# Design review: a nanobody against an actinomycete ribonuclease P protein

The starting design was a nanobody (VHH) modelled with its CDR3 loop lying along a strand of the target, the ribonuclease P protein component from Actinomycetes. All structures and binding effects described here were computed, not measured.

Target sequence: MRRSADFQQTVRRGARGGRDTLVVHLTTSTDPGPPVVGLVVSRAVGNAVTRNRVKRRLRALVTARLGDVPDGSLLVVRAQPAAARSSSGELGRDLDRALTTARRRLTGRDEHRAPA

Starting design: EVQLVESGGGVVQPGGSLRLSCAASGFTFSDSSMYWYRQAAGIERELIAAIYPDGSINYVDSVKGRFTISRDNSENTMYLQMNSLRAEDTGLYYCARSEMDGGHDGFRLTPLSWGQGTLVTVSS

Backbone model:
């Protein structure tokens, strides 16, 4: 994911897995290689100090879970405001649950077709 | 033009040590997240270690305590010190980088650019 347009496209069209502290968006990448993963930590999360702390925590948690993201995937992890007040343990549990939900939904959404 | 050139691979016995280097050019090294990945035969390329511009470091569990990632921003070089090597550490080791964080809400965690790899073989 080379630019913010790719992040926006994944957020808009990706299969969603939402939890209290974060939302994940997952879609199929045009690149068949290793997964492409980005983070979004907006000003809704807090000031610069808070955003950097949340960014560092999510970075570590996502890095540890990259093996769970299929090749050829685009993944965006978006922090919610509650992430500012949450432990790394809470963020990690939410991430795992959100990924499971998004993966399940992706299989169903990408097969949508108009009836004949 | 982004270039990442790995070196230091070779053949070692189990329990041995190797130090890999990654010489980088064509981007602002000190602002980039840098990674080591490895790929064993028949397996997908896997992240093993990451080092970030703020100096923080992540390892996967299988290498914690045995491998040490570091960077020297004055030399545009990243290193991987590999101790207590095991047969399962055999593979191609890739240096990789992400794009620089431009201060926007979003940033990329996974590599944008890759080196060609250096081969590490752990065998008796």
């Amino acid at each position: 994911m080379r630019r913010s347009a790719d992040f926006q496209q994944t957020v808009r069209r990706g299969a969603r897995g939402g939890r209290d502290t974060l939302v994940v968006h997952l879609t199929t990448s045009t690149d068949p290689g290793p997964p492409v993963v980005g983070l979004v930590v907006s000003r809704a999360v807090g000031n610069a100090v808070t955003r950097n702390r949340v960014k560092r925590r999510l970075r570590a948690l996502v890095t540890a879970r990259l093996g769970d993201v299929p090749d050829g995937s685009l993944l965006v992890v978006r922090a919610q405001p509650a992430a500012a007040r949450s432990s790394s343990g809470e963020l990690g549990r939410d991430l795992d649950r959100a990924l499971t939900t998004a993966r399940r939904r992706l299989t169903g959404r990408d097969e949508h077709r108009a009836p004949a | 033009e982004v270039q990442l050139v790995e070196s230091g691979g070779g053949v070692v016995q189990p329990g041995g040590s190797l130090r890999l280097s990654c010489a980088a050019s064509g981007f602002t090294f000190s602002d980039s997240s840098m990674y080591w990945y490895r790929q064993a035969a028949g397996i997908e390329r896997e992240l093993i270690a990451a080092i970030y511009p703020d100096g923080s470091i992540n390892y996967v569990d299988s290498v914690k305590g045995r491998f040490t990632i570091s960077r020297d921003n004055s030399e545009n070089t990243m290193y991987l010190q590999m101790n207590s090597l095991r047969a399962e550490d055999t593979g191609l080791y890739y240096c990789a980088r992400s794009e620089m964080d431009g201060g926007h809400d979003g940033f990329r965690l996974t590599p944008l650019s890759w080196g060609q790899g250096t081969l590490v073989t752990v065998s008796s």

Numbering is sequential along each chain and follows no antibody scheme. Binder residues D105, F107 and L109 made backbone hydrogen bonds with target V41, L39 and V37, respectively. In CDR2, Y52, D54 and S56 gathered around R59 on a basic target helix. The framework also took part, with L47 against target T63 and L66, and W114 against target P34.

## Round 1: L112->F

In the starting design, CDR3 residue L112 rested against target R2. Modeling suggested that, upon L112->F, the binder lost much of its affinity. No reliable pose emerged, so crowding by the larger ring was only a possible cause.

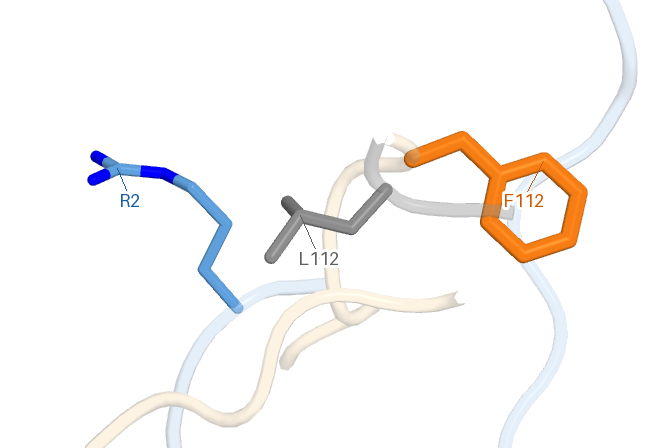
L112->F near target R2, overlaid on the earlier pose, with the old side chain gray, the new one orange and target residues blue. Here and below, any dashes link polar atoms that lie close in one sampled model; the description keeps to bonds found in a majority of the models.

## Round 2: D54->E

D54, in CDR2, formed a salt bridge with target R59. For the D54->E variant, predicted affinity declined. The variant could not be placed with confidence, but since glutamate kept the charge, its extra length may have been the problem.

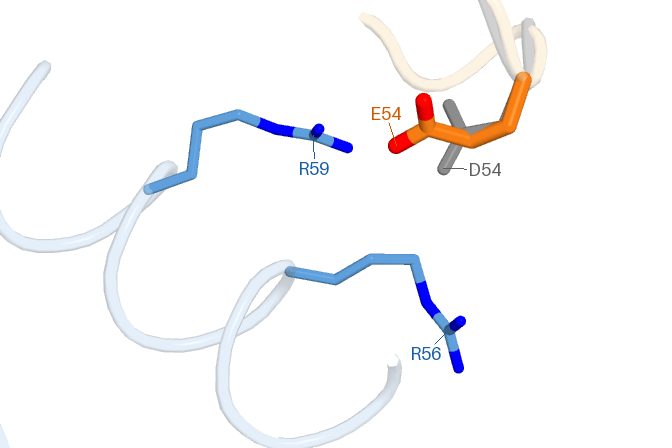
D54->E overlaid on the earlier pose, with target R56 and R59.

## Round 3: M100->E

M100, in CDR3, had no consistent contact with the target. M100->E was expected to improve binding. The glutamate formed a salt bridge with target K55, which probably let an idle position make use of the helix's positive charge. This variant became the current lead.

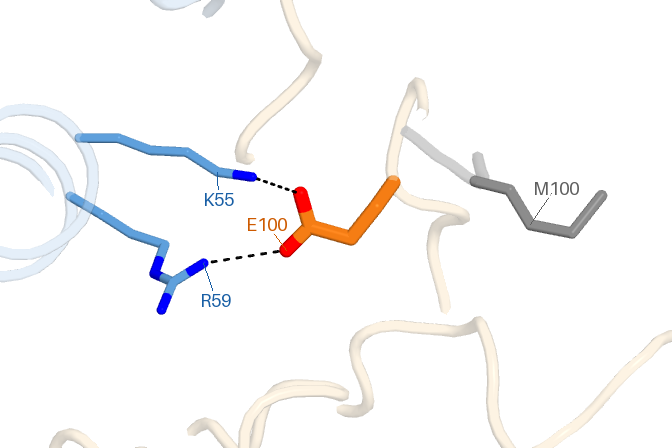
M100->E with target K55 and R59.

## Round 4: G106->F

G106, in CDR3, only grazed target L39 and V40. Modeling suggested that, upon G106->F, the binder gained affinity. The new ring lay against target F7 and G38, while binder R108 lost contact with target V36. A glycine such as G38 leaves room above a strand, and the ring likely helped by covering it. The substitution joined E100 in the current lead.

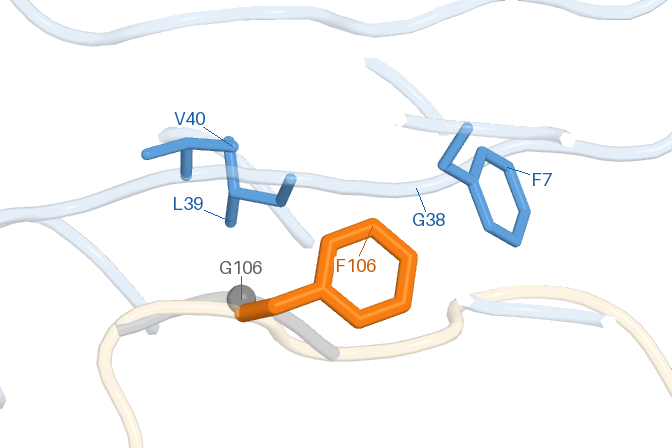
G106->F with target F7, G38, L39 and V40.

## Round 5: L112->Y

In the current lead, binder L112 lay against target R3. For the L112->Y variant, computed affinity fell. Tyrosine reached both R2 and R3 of the target, so lost contacts did not explain the result. As with phenylalanine, a rigid ring may have fitted less comfortably than leucine.

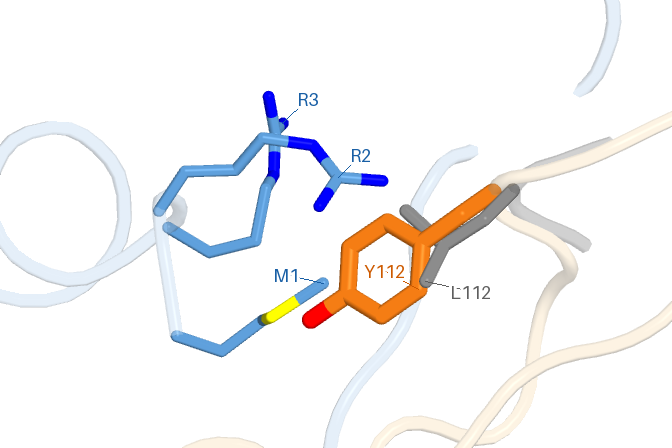
L112->Y with target M1, R2 and R3.

## Round 6: E99->R

E99, in CDR3, made a salt bridge with target R3. E99->R was expected to weaken binding greatly. No dependable pose was obtained, but reversing the charge plausibly turned an attraction into repulsion between arginines.

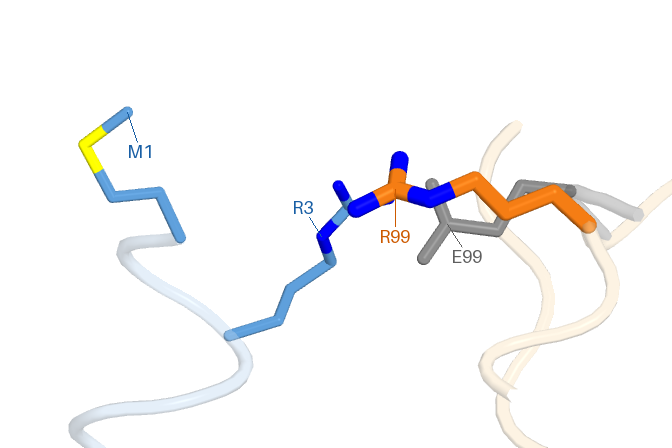
E99->R superimposed on the earlier pose, with target M1 and R3.

## Round 7: D105->I

D105, in CDR3, shared a backbone hydrogen bond with target V41 and touched both V41 and S42. Modeling suggested that, upon D105->I, the binder lost affinity. Isoleucine kept all these contacts, so they offered no explanation. Removing a negative charge near target R43 may have mattered.

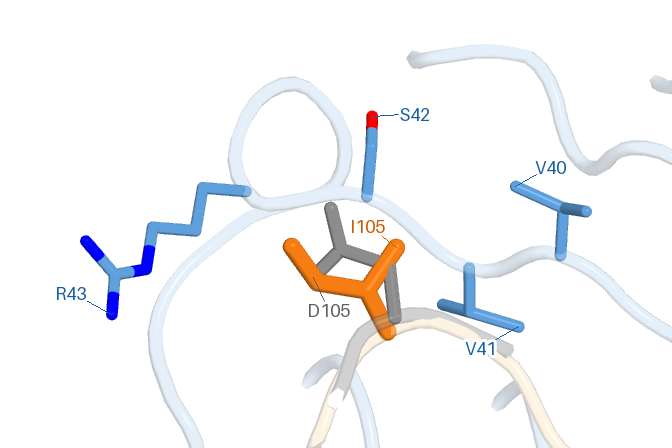
D105->I with target V40, V41, S42 and R43.

## Round 8: D54->Q

Binder D54 still paired with target R59 in the current lead. For the D54->Q variant, predicted affinity dropped sharply. Glutamine held no lasting contact, and binder S56 also lost its hydrogen bond to R59. Together with the milder loss for glutamate, this suggested that both the charge and the short reach of aspartate mattered.

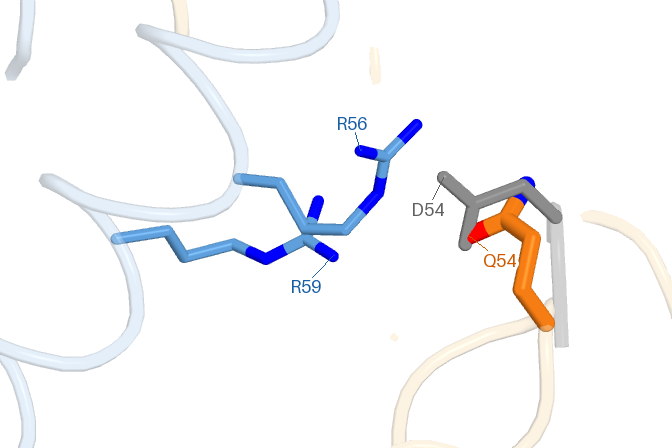
D54->Q with target R56 and R59.

## Round 9: F106->M

Binder F106 covered target F7 and G38. F106->M was expected to leave binding about as it was. Methionine touched both residues and target V40 as well, suggesting that the site wanted nonpolar bulk, with or without a ring. The current lead kept F106.

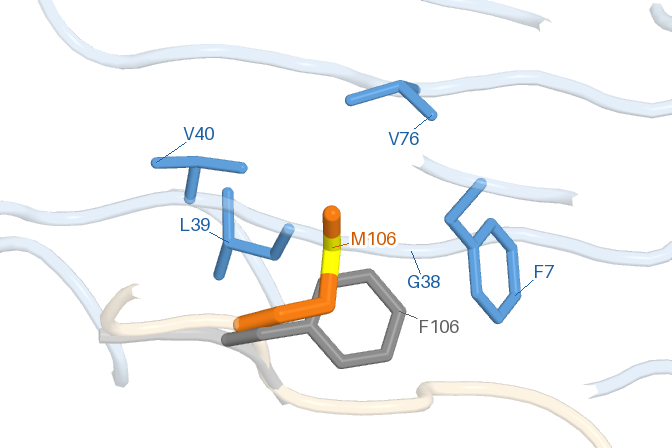
F106->M with target F7, G38, L39, V40 and V76.

## Round 10: L112->K

Binder L112 offered a nonpolar surface to target R3. Modeling suggested that, upon L112->K, the binder suffered a large loss of affinity. Its placement was uncertain, though a positive charge beside target R2 and R3 would likely have been repelled.

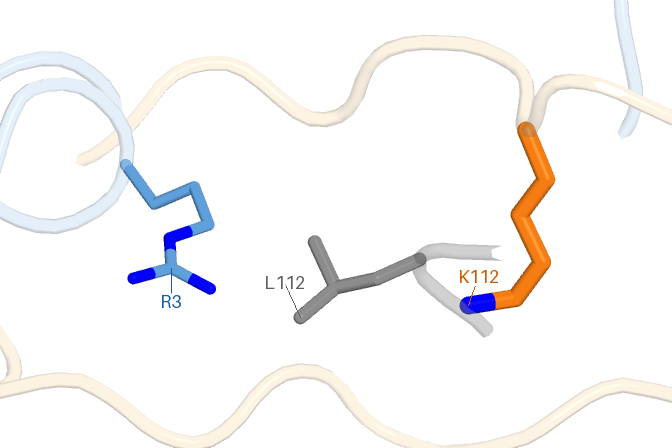
L112->K overlaid on the earlier pose, with target R3.

## Round 11: D101->G

D101, in CDR3, had paired with target K55 at the start but made no stable contact in the current lead. For the D101->G variant, computed affinity declined steeply. The binder adopted a different pose, with glycine just brushing target R56. Aspartate may have supported the loop's shape or its overall attraction to the basic surface, roles that a flexible, neutral glycine would fill poorly.

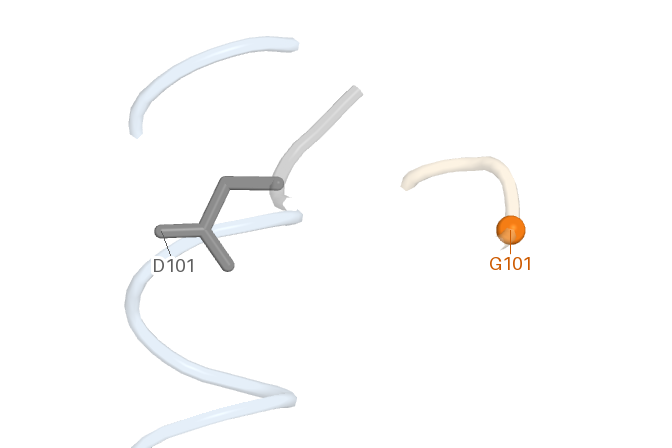
D101->G, with the old binder laid onto the new pose and no target residue near enough to draw.

## Round 12: D105->V

Binder D105 sat against target V41 and S42, bonded to V41 through the backbone. D105->V was expected to weaken binding severely. Valine kept that bond and the S42 contact but no longer nestled against V41, and binder T110 lost touch with target V36. As with isoleucine, the missing charge was a plausible cause, perhaps compounded by a looser fit.

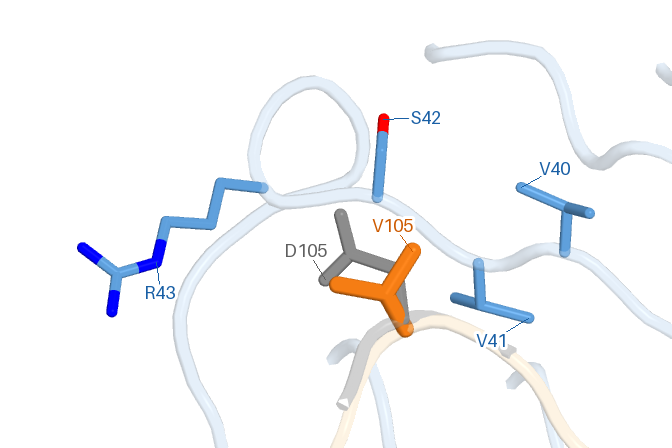
D105->V with target V40, V41, S42 and R43.

## Round 13: N58->T

N58, in CDR2, leaned on A60 and T63 of the target helix. Modeling suggested that, upon N58->T, the binder lost a great deal of affinity. Threonine touched only T63. Its shorter, branched side chain probably could not span both residues, although that alone may not account for so large an effect.

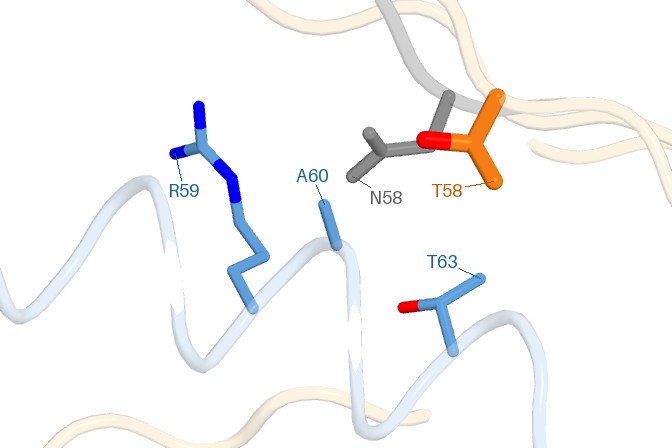
N58->T with target R59, A60 and T63.

## Round 14: T110->Y

T110, in CDR3, touched target V36 and V37 and hydrogen-bonded to the V37 backbone. For the T110->Y variant, predicted affinity fell sharply. No trustworthy pose resulted. Tyrosine was probably too large to sit so close to the strand, with its hydroxyl too far out to replace threonine's.

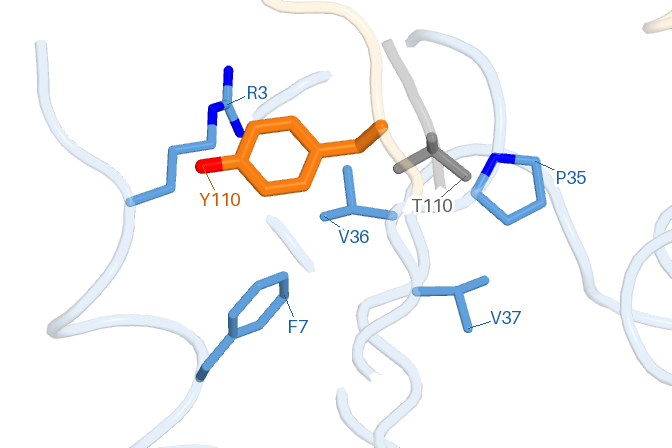
T110->Y with target R3, F7, P35, V36 and V37.

## Round 15: R108->F

R108, in CDR3, made only glancing contact with target R3, F7, V36, V37 and G38. R108->F was expected to improve binding. The ring settled against target F7, although binder T110 lost its contact with target V36. Aromatic packing likely helped, as may the removal of a positive charge near target R3. The current lead now carried E100, F106 and F108.

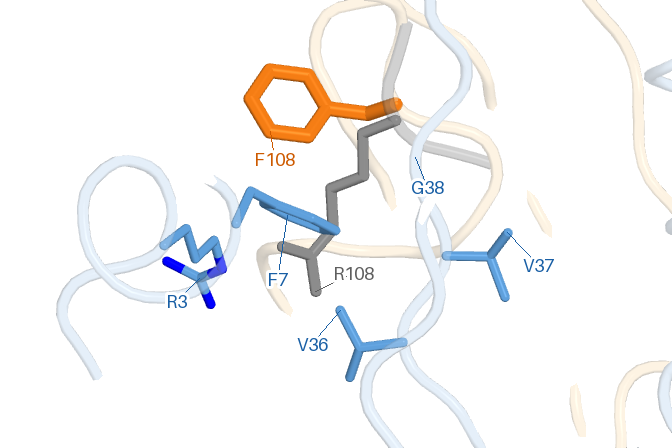
R108->F with target R3, F7, V36, V37 and G38.

## Round 16: D105->Q

Binder D105 retained its backbone bond to target V41 and its contacts with V41 and S42. Modeling suggested that, upon D105->Q, the binder lost much of its affinity. The bond and the S42 contact survived, but the packing against V41 did not. Elsewhere, binder L47 parted from target T63, N58 from target A60, and E100 from target R59, with which it had formed a salt bridge. Polar and nonpolar replacements had both fared worse, pointing to a role for aspartate's charge.

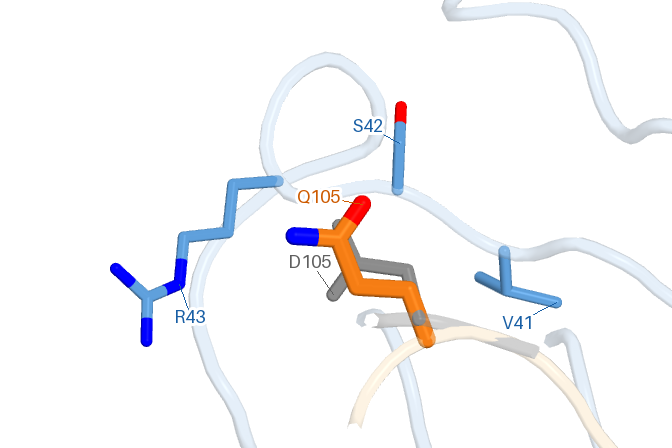
D105->Q with target V41, S42 and R43.

## Round 17: S56->E

S56, in CDR2, hydrogen-bonded to target R59. For the S56->E variant, computed affinity declined greatly, even though glutamate formed salt bridges with target R56 and R59. Binder E100 lost its own bridge to R59, while framework Y37 and E44 separated from target P34 and G33, respectively. E44 also came close to the like charge of target D71. The new bridges apparently cost more across the interface than they gained locally.

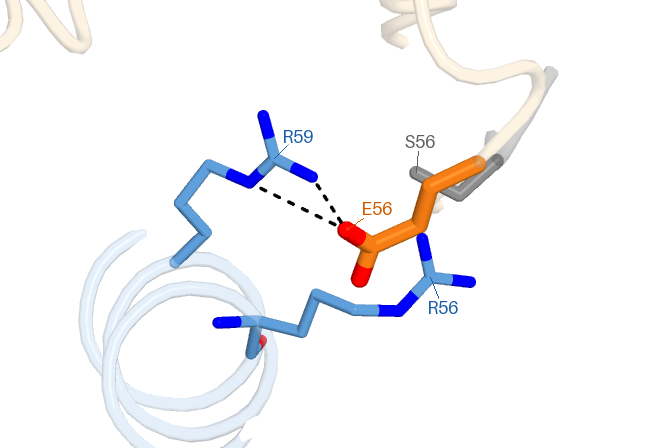
S56->E with target R56 and R59.

## Round 18: Y52->W

Y52, in CDR2, lay against target R59. Y52->W was expected to weaken binding. Tryptophan kept that contact, but binder E100 lost its salt bridges to target K55 and R59, and binder F108 came away from target F7. The larger ring may have shifted how CDR3 sat.

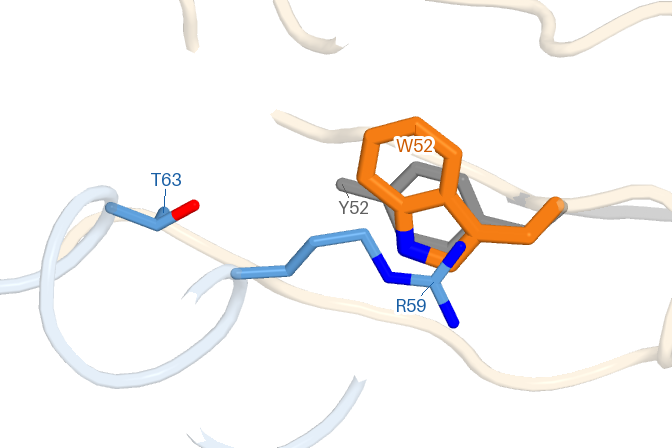
Y52->W with target R59 and T63.

## The final design and what the target wants

The best design came from round 15 and combined M100->E, G106->F and R108->F. It was predicted to bind far better than the start, and its interface was modelled with confidence.

Final design: EVQLVESGGGVVQPGGSLRLSCAASGFTFSDSSMYWYRQAAGIERELIAAIYPDGSINYVDSVKGRFTISRDNSENTMYLQMNSLRAEDTGLYYCARSEEDGGHDFFFLTPLSWGQGTLVTVSS

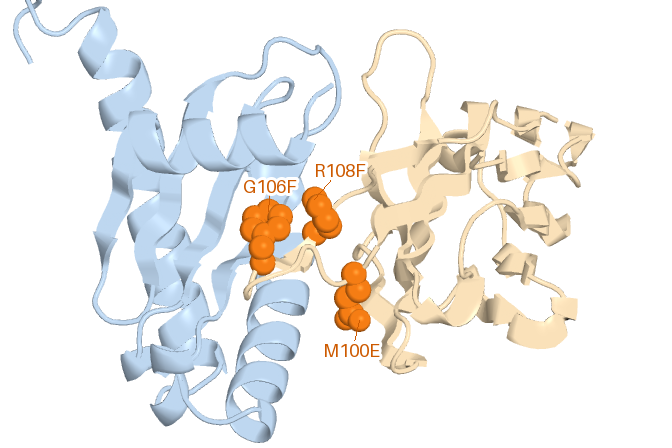
The final complex, with the target pale blue, the binder pale orange and the side chains that differ from the start as orange spheres.

The predictions favored a CDR3 that paired with the target strand through the backbones of binder positions 105, 107 and 109, with a small hydrogen-bonding threonine at 110. They also favored nonpolar bulk against target F7: phenylalanine or methionine at binder position 106, and phenylalanine at 108. Binder F107, L109 and the contacting framework residues were never varied, so their preferences remained untested.

Against the target's basic patches, the predictions favored well-placed acids: binder D54 facing target R56 and R59, E100 facing K55 and R59, and E99 facing R3. Aspartate was also preferred at binder positions 101 and 105, although neither formed a salt bridge in the final design. Binder Y52, S56, N58 and L112 each outranked every replacement tried.

The predictions weighed against removing these acids, placing positive charge near target R3, and adding bulk at binder positions 52, 110 or 112. Extra negative charge was favored only where it fitted: glutamate improved predicted binding at binder position 100, but at 56 its salt bridges came with losses elsewhere in the interface.